A nanobody against a helical site on a DUF4296 protein

A glutamate, carrying its negative charge on a helix close to a histidine and a patch of nonpolar side chains, marked the site on this DUF4296 domain-containing protein from Cytophagales. The binder was a nanobody, numbered here sequentially rather than by an antibody scheme. All structures and effects described are model predictions, untested by experiment.

Target: MRTIKWAVMLIFLSCNENSKPPKDILGREKMAEILADIHMAESRVSKMNLRSMDSSVVVFSKLQQDIWAKYEVDSSLYNKSYSYYASNPEAMNSLYEIVTQKLEKTDTTSVKQ

Starting nanobody: QVQLVESGGGLVQAGGSLRLSCAASESLSRGTVMGWFRQAPGPEREFVATIRVVLGTTYYRNSVKGRFTISRDNAKNTVYLQMNNMKPEDTAVYYCAATVSSFLFGRDSFQYWGQGTQVTVSS

Computed backbone of the complex, before any changes:
């Protein structure tokens, strides 16, 4: 009478956690925030008129590391997530609608007095 | 199986102008970067200019800034390279390239390439 059922519950919990979709893919809103920051960094570096593409890549890499730190992501998670959206045209179109909105300087967050 | 087709190459006198076109066979992803690379006799293709086709952000090789302009017409899936004040050192085969990469910068991130168009600048 020592066959305890609590081992079965641990198995069920494990199965539930493994089935959740986009757990290992950045969600659309967070991905759009990251992409908007990436595009702003690209524009900033482009305007610096650095002497070479290698110099531009170095400066951009530093800005990119700041973006990774800000959103608590790494290049592996970002690249995997980007590949998902890039392989799904409808998801990519939806994602870039949000990215474009974030890049437009909208004052809709202002509380008019 | 996206195809890029360049046109507009040819012979031009130093100081002259040419306009290259690159038409994509279909609409690419909204994150697409397109651009121009060139290869003179020698070992390497060199970057000339890139553009994020939806956002319009551009990046130029320093030696062409102020002389070359990259632009796009998204309705035609086409990018252009307007080359003004051309010099003999601009002589090369010009290749259109495209990528759905997340970054505007990078030498080896381009997935799609045209077959190239010859540009020759005579002195």
């Amino acid at each position: 009478m020592r066959t305890i059922k609590w081992a079965v519950m641990l198995i069920f919990l494990s199965c539930n956690e493994n089935s959740k979709p986009p757990k290992d893919i950045l969600g659309r809103e967070k991905m759009a925030e990251i992409l908007a920051d990436i595009h702003m960094a690209e524009s900033r570096v482009s305007k610096m008129n650095l002497r070479s593409m290698d110099s531009s890549v170095v400066v951009f890499s530093k800005l990119q590391q700041d973006i990774w730190a800000k959103y608590e992501v790494d290049s592996s998670l970002y690249n995997k997530s980007y590949s998902y959206y890039a392989s799904n045209p409808e998801a990519m179109n939806s994602l870039y609608e949000i990215v474009t909105q974030k890049l437009e300087k909208t004052d809709t967050t202002s509380v008019k007095q | 199986q996206v195809q890029l087709v360049e046109s507009g190459g040819g012979l031009v006198q130093a100081g002259g102008s040419l306009r290259l076109s690159c038409a994509a066979s279909e609409s690419l992803s909204r994150g697409t970067v397109m651009g121009w690379f060139r290869q003179a006799p020698g070992p390497e293709r060199e970057f000339v200019a890139t553009i994020r086709v939806v956002l319009g952000t551009t990046y130029y090789r320093n030696s062409v800034k102020g002389r070359f302009t990259i632009s796009r017409d998204n309705a035609k899936n086409t990018v252009y390279l307007q080359m003004n004040n051309m010099k003999p050192e601009d002589t090369a085969v010009y290749y259109c390239a495209a990528t759905v990469s997340s970054f505007l910068f990078g030498r080896d991130s381009f997935q799609y390439w045209g077959q190239g168009t010859q540009v020759t600048v005579s002195s």

The nanobody's CDR1 loop lay against target Asn93 and Tyr96, CDR2 ran from target His39 past Glu42 to Ser56, and CDR3 reached from Glu42 to Tyr82. Each variant was made from, and compared with, the best design so far, called the reference. All mutations were in the nanobody.

L104W enlarged a CDR3 leucine that rested on target Glu42 and hydrogen-bonded to it through the backbone. With this mutation, the binder was expected to bind less tightly. Tryptophan kept the packing but lost the hydrogen bond, perhaps because its bulk displaced the loop.

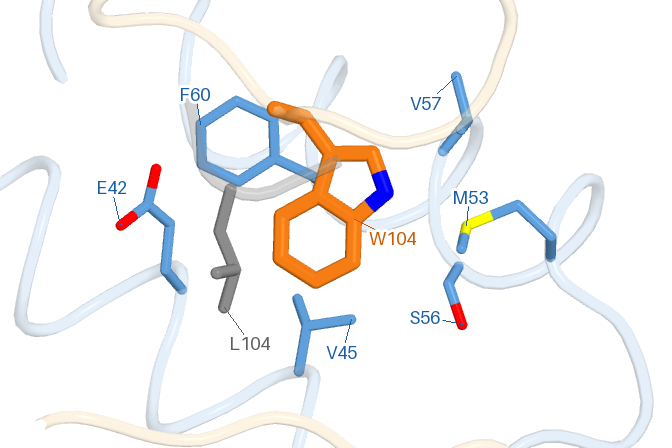
L104W near target Glu42, Val45 and Phe60, with the old side chain gray, the new one orange and target residues blue. Each close-up shows one of several predicted models, with close polar atoms joined by dashes; the discussion ignores those that don't recur across predictions.

F105R replaced a CDR3 phenylalanine nestled among target Glu42, Val45, Ser56 and Phe60. In this variant, the predicted association was far weaker than in the reference. No reliable binding arrangement emerged, plausibly because a charged group was costly to bury in this largely nonpolar patch.

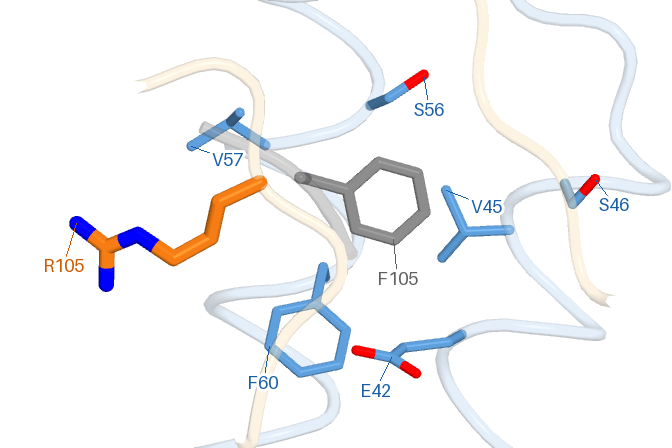
F105R with target Glu42, Val45, Ser56 and Phe60.

R107P removed a CDR3 arginine that formed a salt bridge with target Asp54. According to the model, this likely had little effect on binding. Proline made no lasting contact, so the salt bridge appeared dispensable, as solvent-exposed ion pairs often are. The reference stayed unchanged.

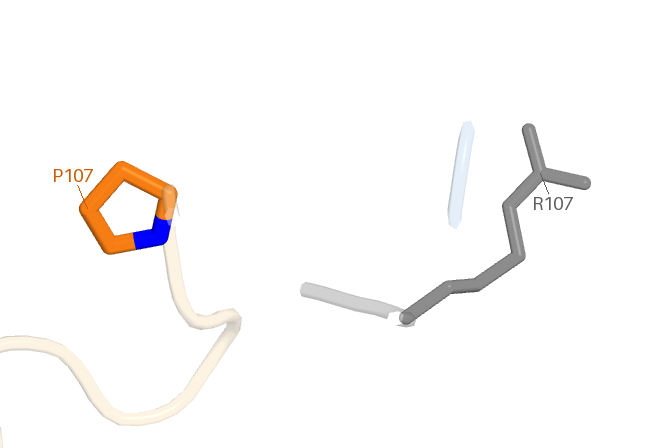
R107P, with the old binder laid onto the new pose and no target residue near enough to draw.

T57Y put an aromatic ring in place of a CDR2 threonine touching target Ser43. The prediction was for essentially unchanged binding. Tyrosine leaned on target His39 instead, apparently trading one contact for another, and was not kept.

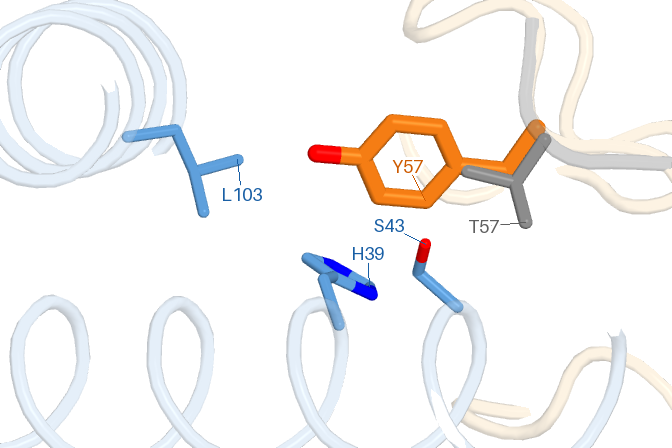
T57Y with target His39, Ser43 and Leu103.

R30K+V33I+S101G altered two loops. In CDR1, Arg30 lay against target Asn93 and Tyr96, while Val33 had no stable contact; in CDR3, the backbone of Ser101 hydrogen-bonded to target Tyr82. The binder was expected to bind more tightly, and became the reference. Lys30 kept the packing, adding a backbone hydrogen bond to target Asn93 and a salt bridge to Glu97. Ile33 remained out of contact, and Gly101 preserved the backbone bond. The new ion pair may have helped, but no mutation was tested alone.

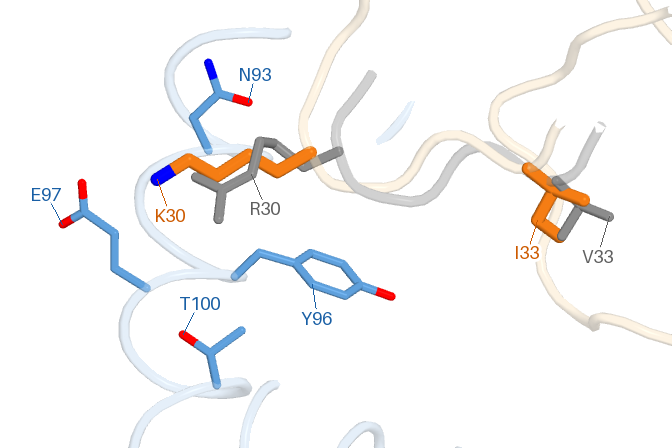
R30K and V33I with target Asn93, Tyr96 and Glu97.

R52L changed a CDR2 arginine that packed against and hydrogen-bonded to target His39 and formed a salt bridge with Glu42. The modelled association was weaker than in the reference. Leucine retained only the packing on the histidine, suggesting that the arginine's charged, hydrogen-donating tip mattered.

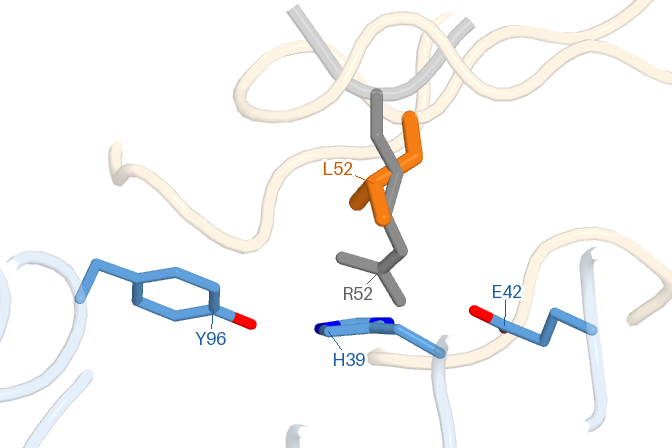
R52L with target His39, Glu42 and Tyr96.

L104P+R107K changed the CDR3 leucine bonded through its backbone to target Glu42 and the arginine paired with target Asp54. The model indicated that binding was likely much diminished. The nanobody shifted, Pro104 kept only packing, and Lys107 found no partner. Proline lacks an amide hydrogen and restricts the backbone; since Arg107 had seemed dispensable, it was the likelier cause, though not isolated.

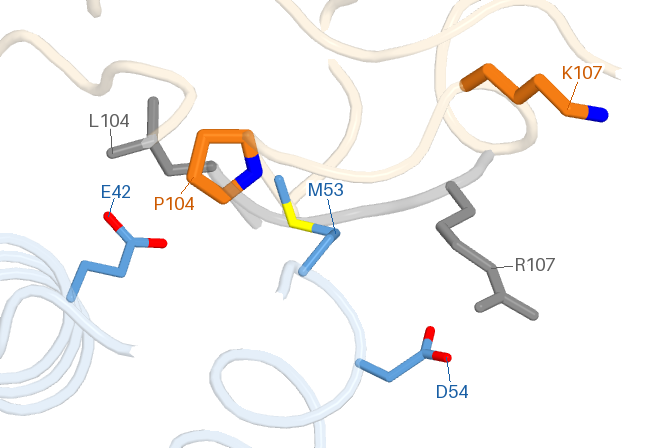
L104P and R107K with target Glu42, Met53 and Asp54.

S102Q lengthened a CDR3 serine lying against target Tyr82. The predicted effect was enhanced binding, and the mutation was carried forward. Glutamine stayed on the tyrosine and added a hydrogen bond to target Asn79, which serine was presumably too short to reach.

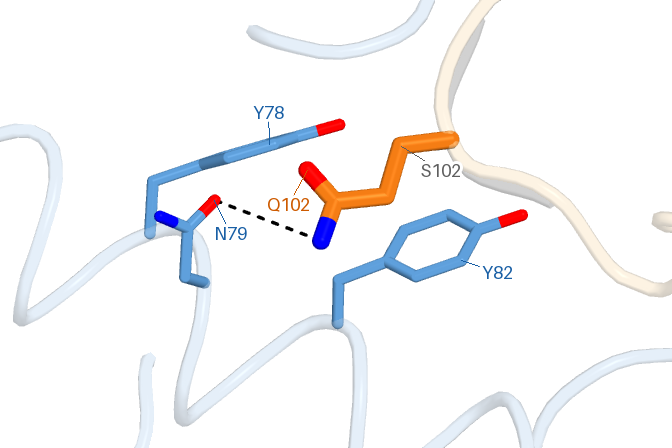
S102Q with target Tyr78, Asn79 and Tyr82.

T57I+F103R replaced the CDR2 threonine on target Ser43 and a CDR3 phenylalanine touching target Ile38, Phe60 and Gln64. With this pair, the binder was expected to bind more tightly, and both mutations entered the reference. Ile57 spread across target His39, Glu42 and Ser43, whereas Arg103 made no persistent contact and Leu104 lost its backbone bond to target Glu42. Broader packing by isoleucine offered a possible explanation, but the contributions could not be separated.

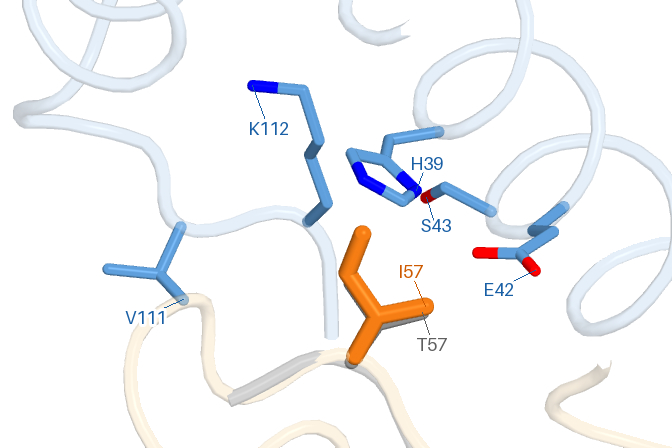
T57I with target His39, Glu42 and Ser43.

T58Y enlarged a CDR2 threonine whose backbone hydrogen-bonded to target Ser46. The computed association was about as strong as in the reference, which was retained. The bond survived and the ring added no contact, consistent with a position that worked through its main chain.

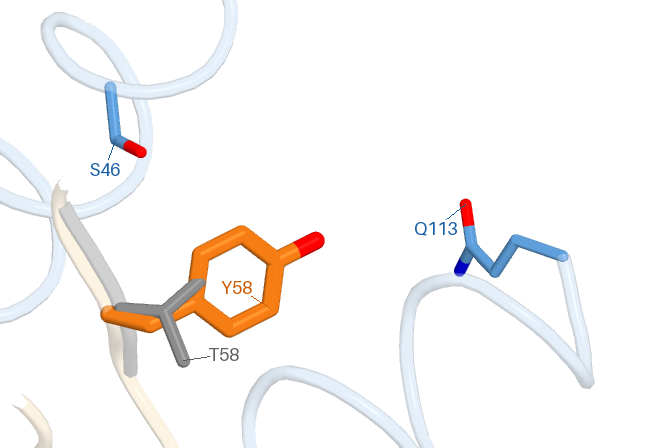
T58Y with target Ser46 and Gln113.

G31Q+F105Y changed a CDR1 glycine that grazed target Tyr82, Met92 and Tyr96, and the CDR3 phenylalanine in the patch around target Val45 and Phe60. By the model's account, binding was likely greatly reduced. Gln31 pressed on target Met92 and Tyr96, while nearby Ser29 lost its packing and Lys30 its backbone bond. Tyr105 gained target Met53 but left Glu42. Crowding of CDR1, burial of a hydroxyl, or both could have been responsible.

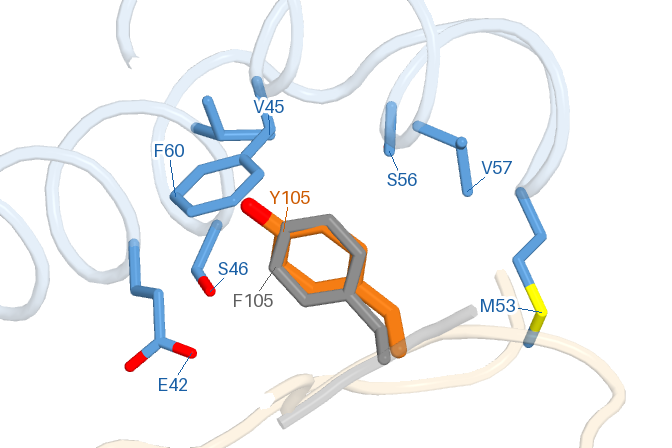
F105Y with target Val45, Met53, Val57 and Phe60.

R52F substituted a ring for the CDR2 arginine engaging target His39 and Glu42. The forecast was a large loss of binding. Phenylalanine touched target His39 and Tyr96 but supplied neither hydrogen bond nor salt bridge. As with leucine, nonpolar packing seemed a poor substitute for charge pairing.

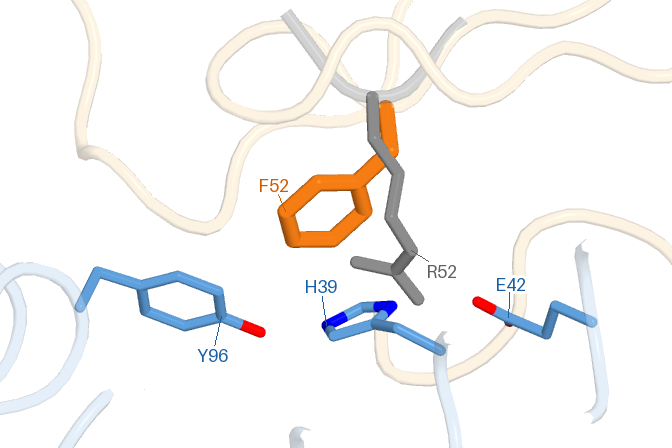
R52F with target His39, Glu42 and Tyr96.

Y59N shortened a CDR2 tyrosine that covered target Ser46, Met53 and Ser56 and hydrogen-bonded to the last. The binder was expected to bind less tightly. Asparagine reached only the methionine, so polarity without length was probably insufficient.

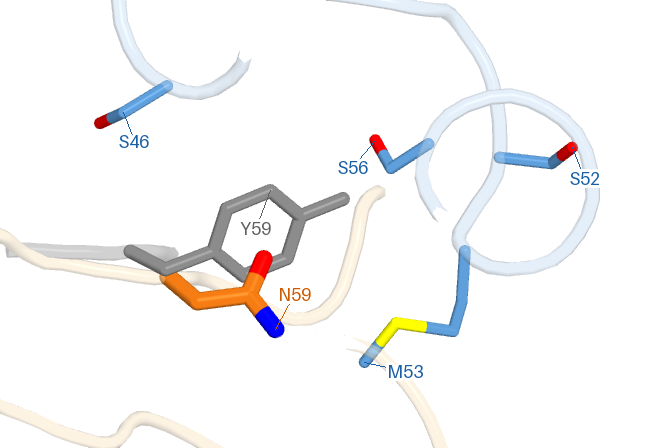
Y59N with target Ser46, Met53 and Ser56.

R52N+Y59H replaced both the CDR2 arginine at target His39 and Glu42 and the tyrosine bonded to target Ser56. The predicted association was far weaker than in the reference. The model could not place the nanobody with confidence, possibly because the shorter residues removed two anchors at once.

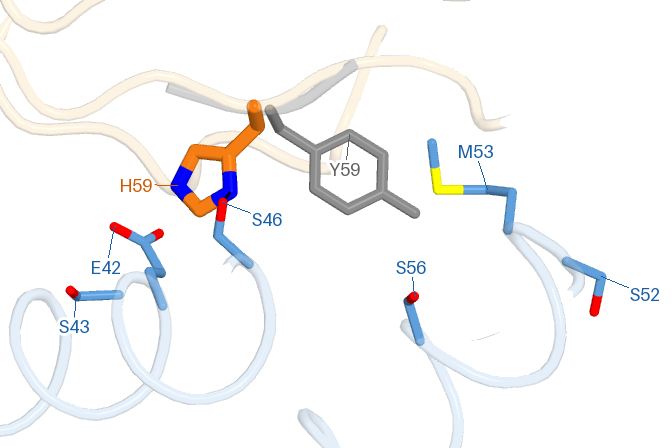
Y59H with target Ser46, Met53 and Ser56.

V54H+Y59H combined a change to a CDR2 valine that just brushed target Thr100 with the same replacement of the tyrosine spanning target Ser46, Met53 and Ser56. The model suggested that binding was likely sharply diminished. His54 packed against target Tyr96 and hydrogen-bonded to Thr100, but His59 reached only Met53. The lost tyrosine contacts probably contributed, although His54 may have carried its own cost.

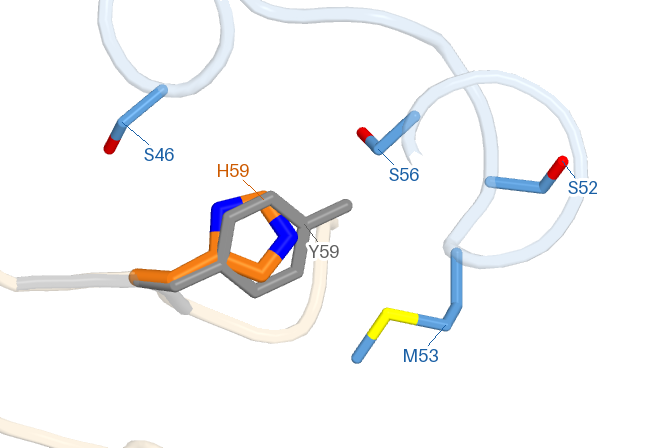
Y59H, from the V54H+Y59H variant, with target Ser46, Met53 and Ser56.

Y59A cut that tyrosine, with its packing and its bond to target Ser56, back to a methyl group. The prediction was reduced binding. Alanine scarcely reached target Met53, reinforcing the inference that this position needed tyrosine's span.

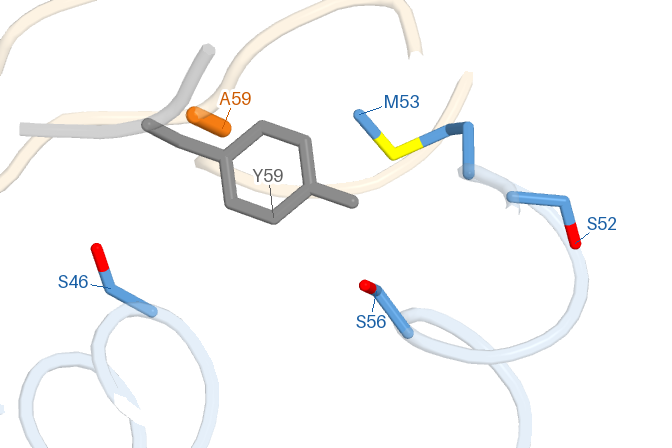
Y59A with target Ser46, Ser52, Met53 and Ser56.

R103N+L104K+G106M reworked CDR3, where Arg103 had no stable contact, Leu104 rested on target Glu42, and Gly106 skimmed target Met53 and Val57. The binder was expected to bind much less tightly. Neither Asn103 nor Lys104 engaged the target, Met106 met target His39, and the nanobody shifted, costing CDR2 some packing. The loop may have changed shape, but no single mutation could be blamed.

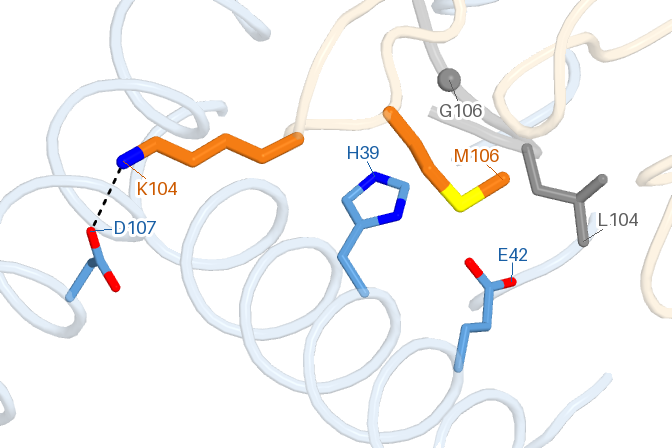
G106M and L104K with target His39, Glu42 and Asp107, the old binder laid onto the new pose.

S29G+T58G stripped the side chains from a CDR1 serine touching target Pro89 and Met92 and the CDR2 threonine whose backbone bonded to target Ser46. The modelled association was weaker than in the reference. Gly58 kept its bond, but Gly29 only grazed target Asn93. Lost packing or added loop flexibility might have explained the decline.

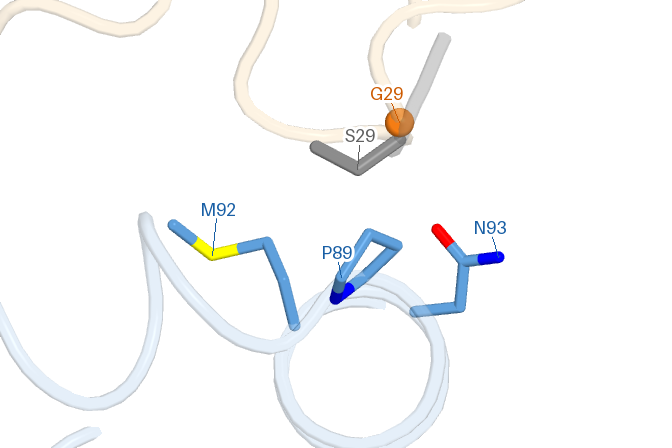
S29G with target Pro89, Met92 and Asn93.

G56N changed a CDR2 glycine whose backbone hydrogen-bonded to target Gln113. The model indicated that this likely made little difference to binding, and it was not adopted. Asparagine held no steady contact, suggesting that the bond to the target's terminal residue contributed little.

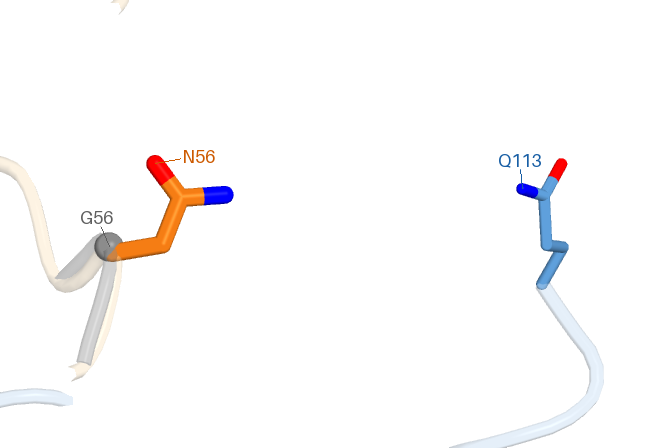
G56N with target Gln113.

The best design carried R30K+V33I+T57I+S101G+S102Q+F103R. It was predicted to bind far better than the starting nanobody, with a confidently modelled interface.

Final nanobody: QVQLVESGGGLVQAGGSLRLSCAASESLSKGTIMGWFRQAPGPEREFVATIRVVLGITYYRNSVKGRFTISRDNAKNTVYLQMNNMKPEDTAVYYCAATVGQRLFGRDSFQYWGQGTQVTVSS

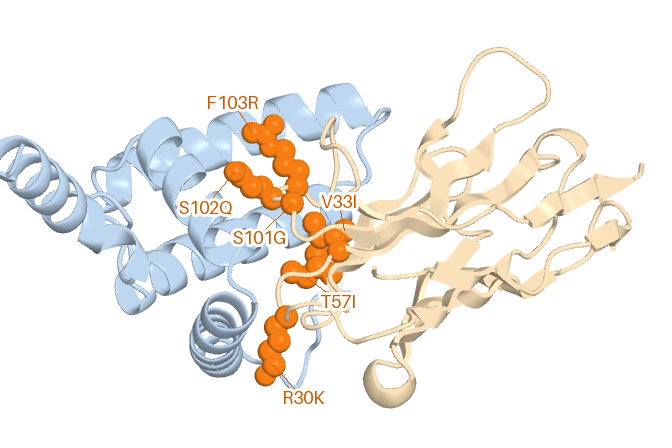
The final complex, with the target pale blue, the binder pale orange and side chains that differ from the start as orange spheres.

Overall, the predictions favored a binder with Arg52 paired to target Glu42 and His39, Tyr59 stretching from target Ser46 to Ser56, and Phe105 in the nonpolar patch at target Val45, Val57 and Phe60. They also favored leucine at binder position 104 and a glutamine at 102 long enough to reach target Asn79. Binder Lys30 near target Glu97 and Ile57 across target His39, Glu42 and Ser43 belonged to favored combinations, though their separate worth remained uncertain. Binder positions 56, 58 and 107 tolerated the single substitutions tried. The changes to avoid, by these predictions, were nonpolar residues at binder position 52, shorter ones at 59, a positive charge at 105, and a bulky ring or, probably, proline at 104.